Binder mutations against a DUF1273 protein

The target was a DUF1273 domain-containing protein from a Clostridiales bacterium. Its site was built mostly from loops and helices, with aromatic and aliphatic side chains lying alongside positively charged ones.

The target sequence: MIISFFGHSSYVYTIEDENRLLKMIEEVANGQSVDFYLGGYGDFDVLAKHCANQYKQKHIGSKLVFVTPYINEWLDSRKEYIRENYDETIYPELENVPLRYAISKRNEWIIRQSDYIFMFVKTHFGGAYKALIYAEKHKKKYANVFNGDFELY

The starting minibinder, 68 residues long: SKMEKLKEQIEEVLEAFAAEDEGDIDEEEAKDVLRQLAWLAGASSEEQRELAAFFQETLERVKAEMKQ

A model of the two together, with the target as the first chain:
């Protein structure tokens, strides 16, 4: 089972947001082993990694997977951090993708791989909103955690 | 240096946004690309602030040119 996360990268997340996300992960995953696909950057990704790691500690076979938009020498500066904080690294085949689009194409690839997606989208613009629209267009199962109301669809 | 390479890539990214978006750059997407690049490159907090200042200067220049 593959679960991924897209939310506002600059936002003050509360303990209530964390608890809600933890509960929703447990309900969707229902004790299964989960590969959590994570981008590493931004406040929601930090929250998501924290919650995913808590689930992983309770459920043998689950993994934190860093999905990198780049494989060049730039990643070398983060290699130690990534090795210490994630179980696996995946590079989508983005060699022919211009630098401008590497992040968005990585995000689209993650969405296509996902069995379920947790969103935190308050505003109808920006990268998190674009991820939500892409997920809807591709008929992916997702829930928007922002309002506290739990919807599996 | 890494900083010089990053500044060149900021210009490249912003010019690509300007060329494709023609008068309506998605500034939040552009900022997000920059921030993620700097993070992956291991830029320090000080280096990130320098790059953000450079980004903002370059963005304002590009926007001014697009209004012409």
């Amino acid at each position: 089972m593959i679960i991924s996360f897209f939310g506002h990268s600059s936002y003050v997340y509360t303990i209530e947001d964390e608890n809600r996300l933890l509960k929703m992960i447990e309900e969707v995953a229902n004790g299964q082993s989960v590969d959590f696909y994570l981008g590493g950057y931004g406040d929601f990704d930090v929250l998501a990694k924290h919650c995913a790691n808590q689930y992983k500690q309770k459920h043998i076979g689950s993994k934190l997977v860093f999905v990198t938009p780049y494989i060049n020498e730039w990643l070398d500066s983060r290699k130690e951090y990534i090795r210490e904080n994630y179980d696996e690294t995946i590079y989508p085949e983005l060699e022919n993708v211009p630098l401008r689009y590497a992040i968005s194409k990585r995000n689209e690839w993650i969405i296509r791989q996902s069995d379920y997606i947790f969103m935190f989208v308050k505003t109808h613009f920006g990268g998190a909103y674009k991820a939500l629209i892409y997920a809807e267009k591709h008929k992916k199962k997702y829930a928007n955690v922002f309002n506290g109301d739990f919807e599996l669809y | 240096s890494k900083m010089e390479k990053l500044k060149e890539q900021i210009e490249e990214v912003l010019e690509a946004f300007a060329a494709e978006d023609e008068g309506d750059i998605d500034e939040e997407e552009a900022k997000d690309v920059l921030r993620q690049l700097a993070w992956l490159a291991g830029a320090s907090s000080e280096e990130q602030r320098e790059l953000a200042a450079f980004f903002q200067e370059t963005l304002e220049r590009v926007k001014a040119e697009m209004k012409q």

At the outset, the binder's first helix lay against target W74, L99 and R100. An acidic loop faced target R100 and K130, and the second helix reached target Y41, Y70 and I103. The structures were computed, and each change in binding was predicted rather than measured. Every candidate was made from, and compared with, the best design up to that point, called the parent sequence.

1. L6Y, L37F and A41Q together were predicted to diminish binding. In the parent sequence, binder L6 and A41 rested against target W74, and binder L37 against target Y70 and L99. The candidate could not be placed reliably, so crowding by the larger side chains was only a possible explanation.

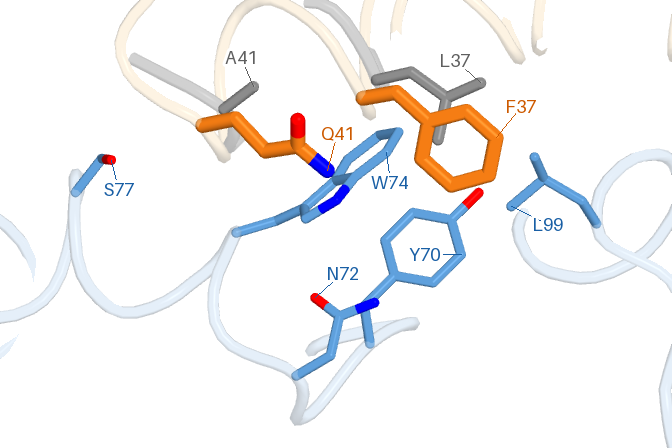
L37F and A41Q, laid onto the earlier pose near target Y70, W74 and L99, with old side chains gray, new ones orange and target residues blue. The close-ups each come from a single predicted structure, whose polar contacts are dashed; a bond that most other predictions lack is treated as absent in the text.

2. With D26Y and E29I, the predicted effect was negative. Binder D26 in the loop and E29 in helix 2 had formed salt bridges with target K130, which neither uncharged replacement could do. That loss may have mattered, though the new arrangement was uncertain. The starting design remained the parent sequence.

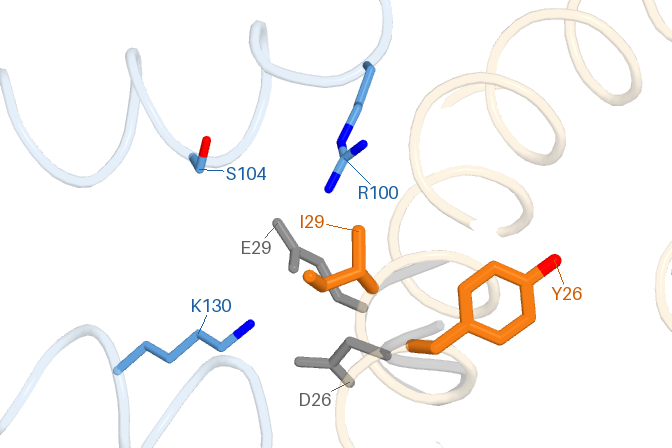
D26Y and E29I, laid onto the earlier pose beside target R100, S104 and K130.

3. The candidate carrying E20D and L40Q was predicted to bind far more tightly. In helix 2, leucine had leaned on target P69, Y70 and L75. Glutamine kept the Y70 contact and hydrogen-bonded to target T68, while its backbone bonded to that of target S77. The shorter acid at binder position 20 preserved the salt bridge to target R100 and the hydrogen bond to Y101. Finding a polar partner among aromatic residues plausibly helped, though neither mutation was tested alone. Both were carried forward.

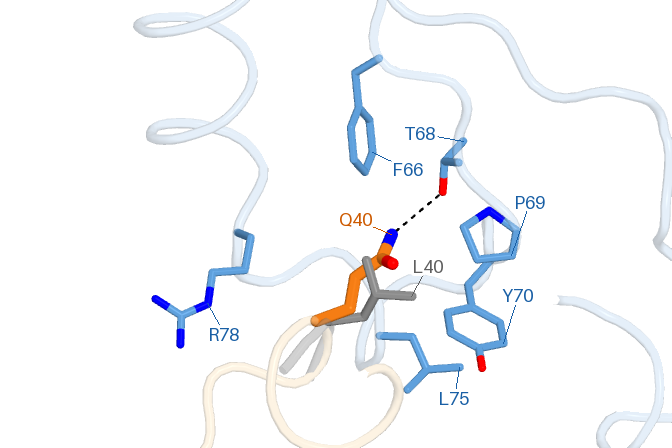
L40Q among target F66, T68, P69, Y70 and L75.

4. A16G, W39F and G42P made a design less likely to bind, by the model. In helix 2, the smaller ring at position 39 left target Y41 and met G40, F66, I82 and Y86. Binder P42 touched target S77, while G16 barely reached target R100, and binder D21 lost its salt bridge there. The new packing apparently did not repay the losses.

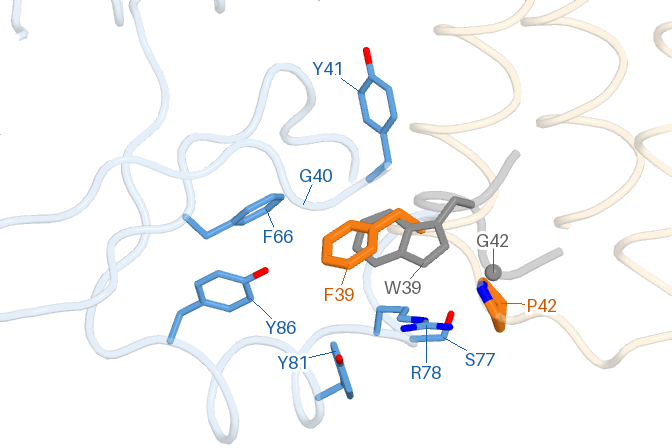
W39F and G42P with target Y41, F66, S77, Y81 and Y86.

5. D20N with A41F was predicted to bind far worse. Neutral asparagine still touched target R100 but gave up the salt bridge, along with the hydrogen bond to target Y101. Binder F41 kept a backbone hydrogen bond to target S77 yet lost alanine's contacts with target W74 and L75. Either the missing charge or the added bulk could have been responsible.

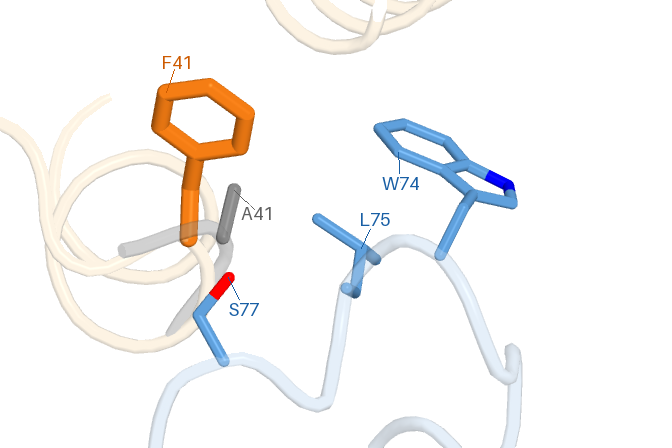
A41F beside target W74, L75 and S77.

6. For K5E and Q9E, the predicted effect was strongly negative. Both helix 1 residues had lain against target W74, and Q9 also met target L99. Carboxylates may have been poor company for that nonpolar surface, but there was no dependable structure to confirm it.

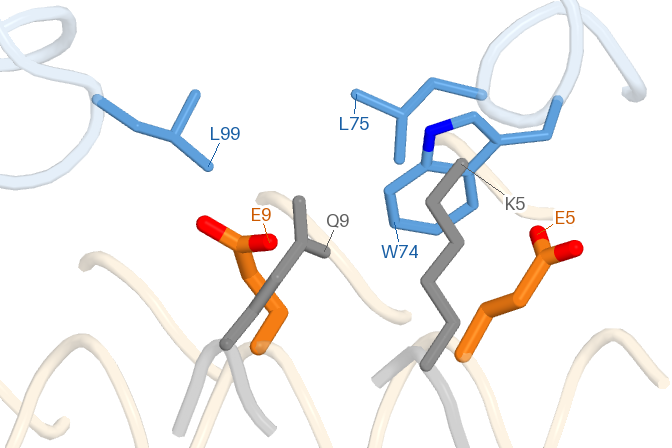
K5E and Q9E near target W74, L75 and L99.

7. E28K and Q36M, both in helix 2, were predicted to diminish binding greatly. Binder Q36 had hydrogen-bonded to target R106 and the backbone of G39, a role methionine could not fill. Binder E28 had touched target F125 and G126, and its charge was now reversed. With the candidate's placement unresolved, either change remained a suspect.

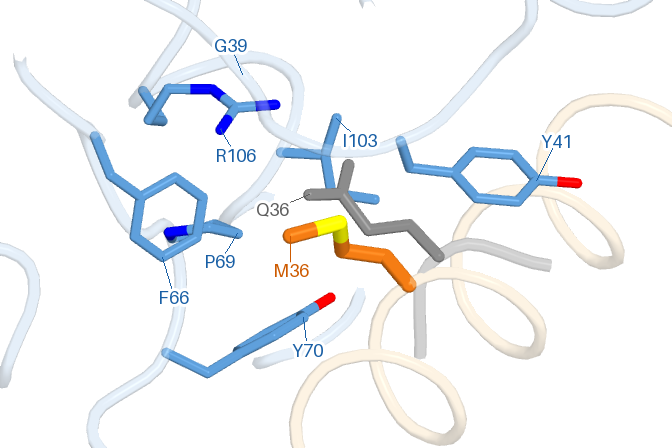
Q36M among target G39, Y41, I103 and R106.

8. The pair E29Y and Q48R was predicted to bind more weakly. Tyrosine made hydrogen bonds to target S104 and the R100 backbone, but gave up glutamate's salt bridges with target R100 and K130. In helix 3, binder R48 brought a positive charge close to target R78. Poorer electrostatics probably outweighed the added contacts.

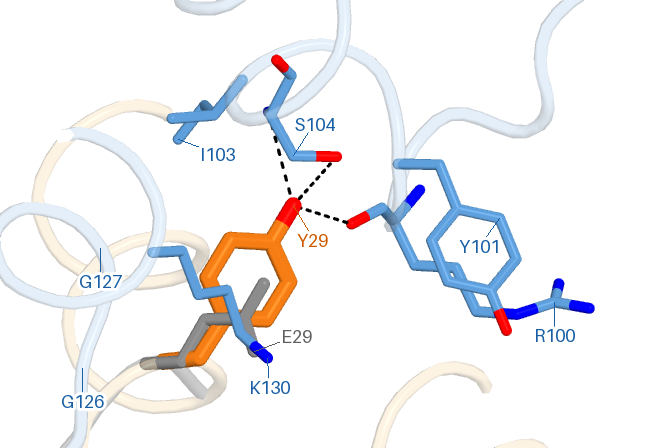
E29Y with target R100, I103, S104 and K130.

9. K2I, D24T and V33N were predicted to boost binding. Valine in helix 2 had simply rested on target I103. Asparagine kept that contact and added hydrogen bonds to target Y70 and the R100 backbone. Binder I2 newly reached target W74, while position 24 had no lasting contact before or after. The polar bonds and the nonpolar packing could each have helped, and all three mutations entered the parent sequence.

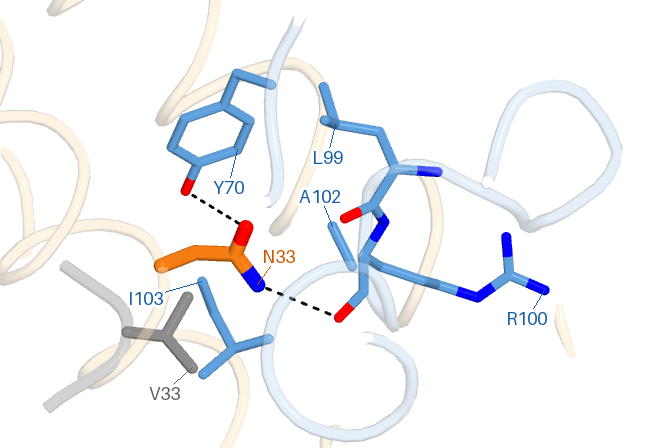
V33N beside target Y70, R100 and I103.

10. With A16K, F17Y and Q40N, the design was far less likely to bind, by the model. Binder K16 lay against target R100, and Y17 hydrogen-bonded to that residue's backbone. The shorter amide at position 40 lost target T68 and F66, turning to L75 and S77. That shift may have been costly, as may placing lysine beside arginine.

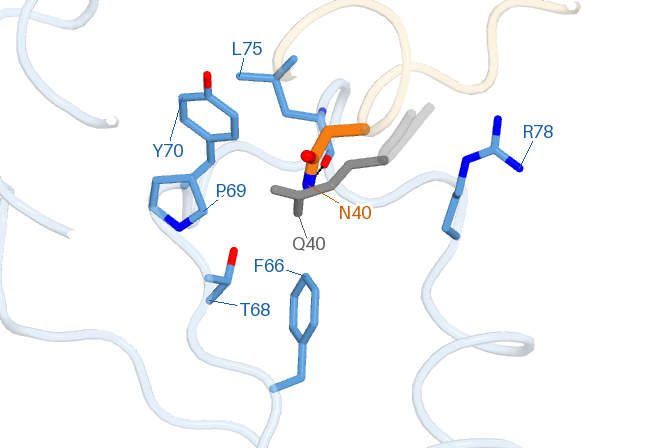
Q40N among target F66, T68, Y70 and L75.

11. D20R and L37F had a strongly negative predicted effect. Binder F37 kept leucine's contacts with target Y70 and L75 and added L99. In the binder's loop, however, a salt bridge to target R100 gave way to neighbouring positive charges. Repulsion was a likely contributor, although the larger ring could not be cleared of blame.

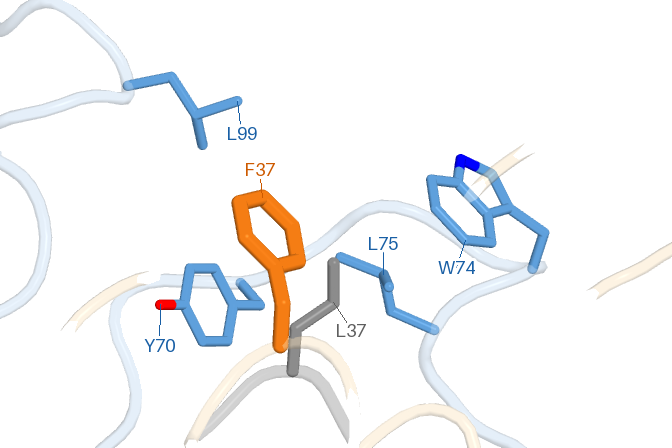
L37F near target Y70, W74, L75 and L99.

12. The candidate with D32S and Q40N was predicted to bind worse. Serine touched target I103 as aspartate had. This time binder N40 kept the hydrogen bond to target T68, but lost contact with F66 and Y70. Glutamine's extra length may therefore have allowed bonding and aromatic packing together, though removing the charge at position 32 could also have hurt.

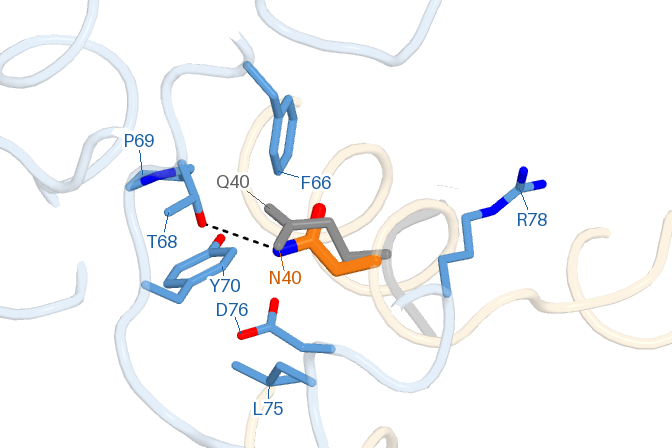
Q40N with target F66, T68, Y70, L75 and R78.

13. A16L and D32F were predicted to diminish binding sharply. Binder A16 had only grazed target R100, and binder D32 had sat against target I103. Large nonpolar groups might have fitted badly, but no trustworthy complex emerged, and the old contacts did not settle the cause.

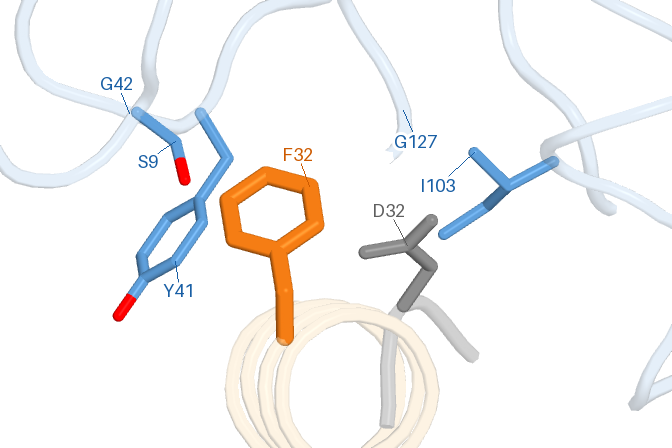
D32F near target S9, Y41, I103 and G127.

14. K5M, E12R and Q36D gave a candidate predicted to bind much more weakly. Binder K5 had touched target W74, and E12 had skimmed target L99. Aspartate at position 36 might have seemed suited to target R106, but it was shorter than glutamine and lacked an amide to donate a hydrogen bond to the target G39 backbone. This remained an inference, since the binding geometry was uncertain.

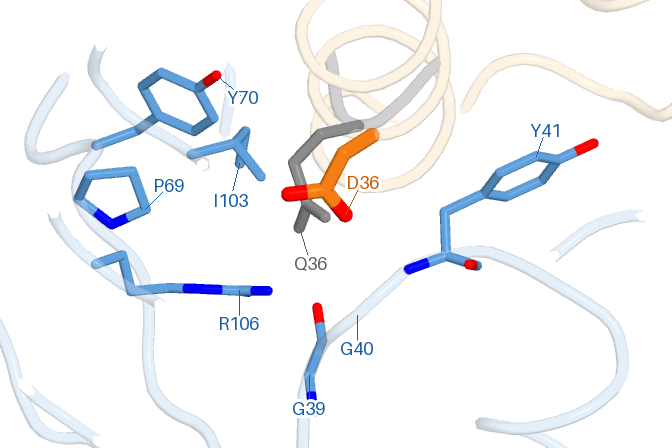
Q36D among target G39, P69, Y70, I103 and R106.

15. L6W with Q9E was predicted to bind far worse. Despite its size, tryptophan hardly met target W74, where leucine had packed. Glutamate stayed against target L99 but lost glutamine's hydrogen bond to target N72. The salt bridge from binder D20 to target R100 also disappeared, suggesting a disturbance that spread beyond helix 1.

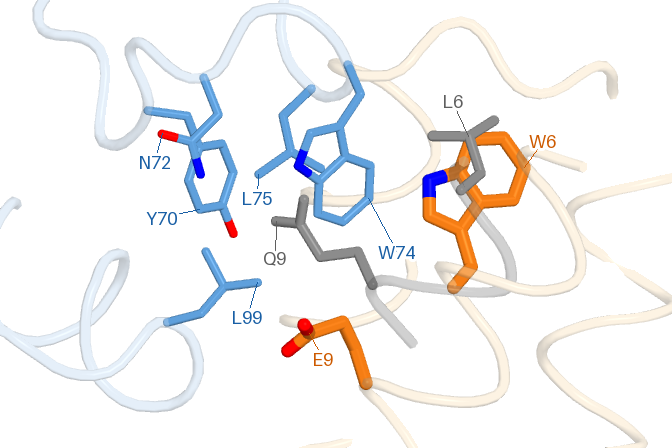
L6W and Q9E beside target N72, W74, L75 and L99.

16. For V13Q, E29T and W39I, the predicted effect was large and negative. Binder V13 had covered target L99 and R100, E29 had bonded to target S104 and K130, and W39 had spread across target G40, Y41 and F66. No reliable placement was found, perhaps because several separate anchors changed at once.

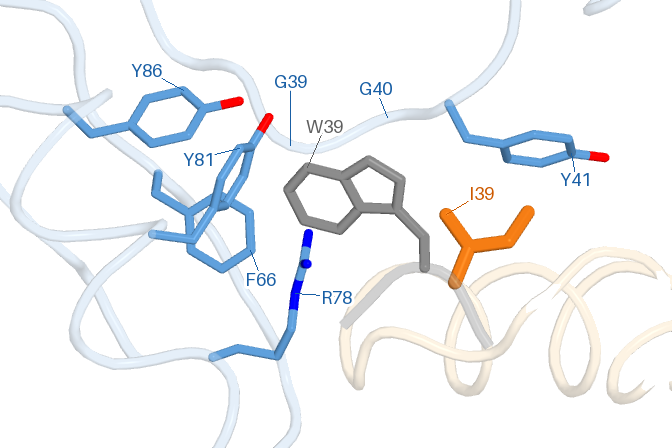
W39I with target G40, Y41, F66 and R78.

17. A16L and F17Y left the design much less likely to bind, by the model. Leucine gained contact with target R100, but tyrosine lost phenylalanine's hold on target R100 and Y101. Binder E12 picked up a salt bridge to R100, while binder D20 and D26 lost theirs. The helix and adjoining loop seemed to have settled less favorably.

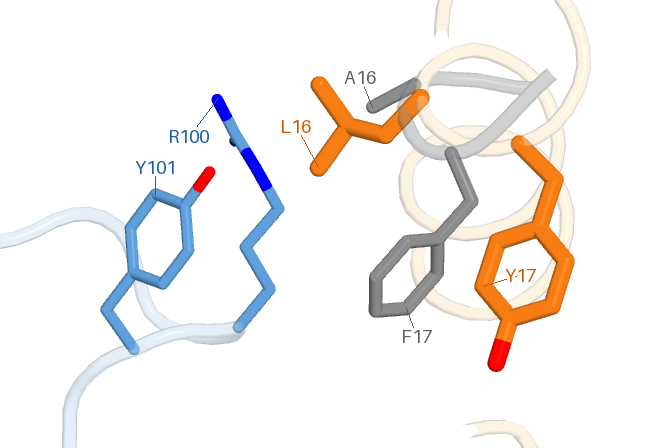
A16L and F17Y near target R100 and Y101, with the old binder laid onto the new pose.

18. The combination of W39F and A41L was predicted to bind far more weakly. Tryptophan had spanned target G40, Y41, F66, R78 and I82, and the backbone of binder A41 had bonded to target S77. A smaller ring and a bulkier neighbour may have spoiled that fit, although the modelled complex was too uncertain to tell.

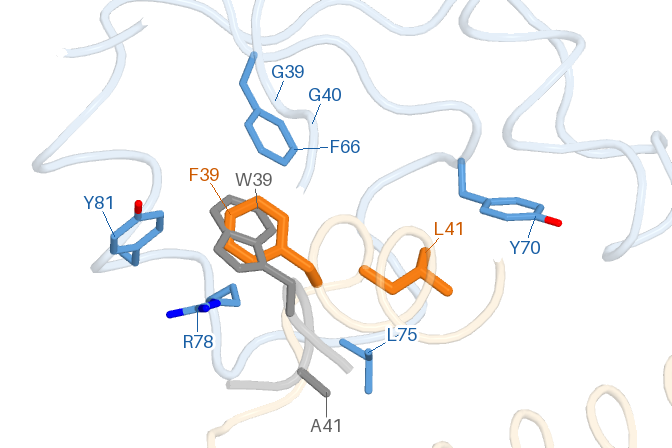
W39F and A41L among target G40, F66, L75 and R78.

19. A16G with G42M was predicted to bind better. Before and after, binder position 16 only brushed target R100, and loop position 42 scarcely reached target R78, so direct contacts did not explain the gain. Elsewhere, binder E12 met target L99, D20 regained its hydrogen bond to target Y101, and W39 bonded to the target G40 backbone. A subtle repositioning was one possibility. Both mutations were kept.

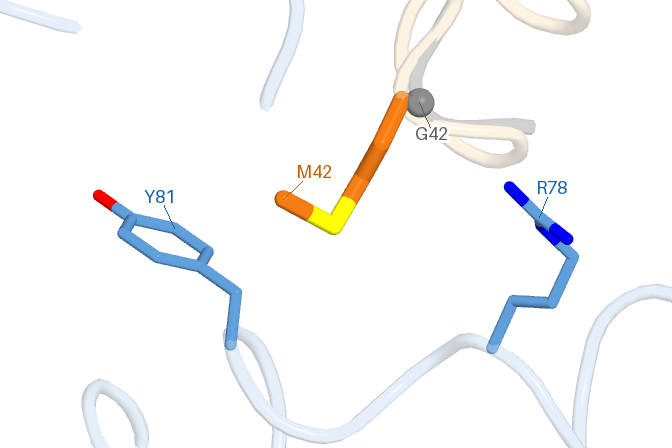
G42M beside target R78 and Y81.

Candidate 19 was the best overall, carrying K2I, A16G, E20D, D24T, V33N, L40Q and G42M. It was predicted to bind far more tightly than the starting design, and its interface was modelled with confidence.

The final sequence: SIMEKLKEQIEEVLEGFAADDEGTIDEEEAKDNLRQLAWQAMASSEEQRELAAFFQETLERVKAEMKQ

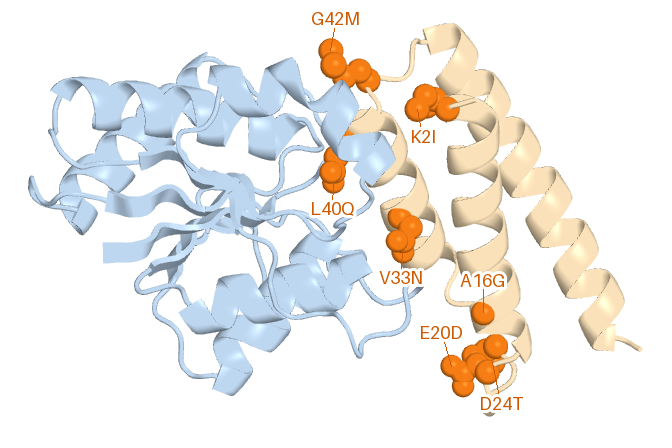
The whole final complex, with the target pale blue, the binder pale orange and side chains that differ from the start as orange spheres.

So what did this target want from a binder? Mutations always came in groups, which made the preferences at single positions inferences. In helix 2, the predictions favored amides that could both pack and hydrogen-bond: N33 at target Y70 and the R100 backbone, Q36 at target G39 and R106, and Q40 at target T68. Beside them they favored the broad ring of W39 over target G40, Y41 and F66, and L37 against target Y70.

Along helix 1, they favored aliphatic I2, L6 and V13 over target W74 and L99, with F17 against target R100 and Y101. Acids suited the basic part of the site, with binder D20 at target R100, D26 at target K130 and E29 nearby at target S104.

The predictions went against combinations that removed those acids, put positive charge near target arginines, placed glutamate at binder position 9, shortened Q36 or Q40, or shrank W39. Combinations that enlarged binder positions 6, 16, 17, 37 or 41 also fared poorly, even when the larger side chain added a contact.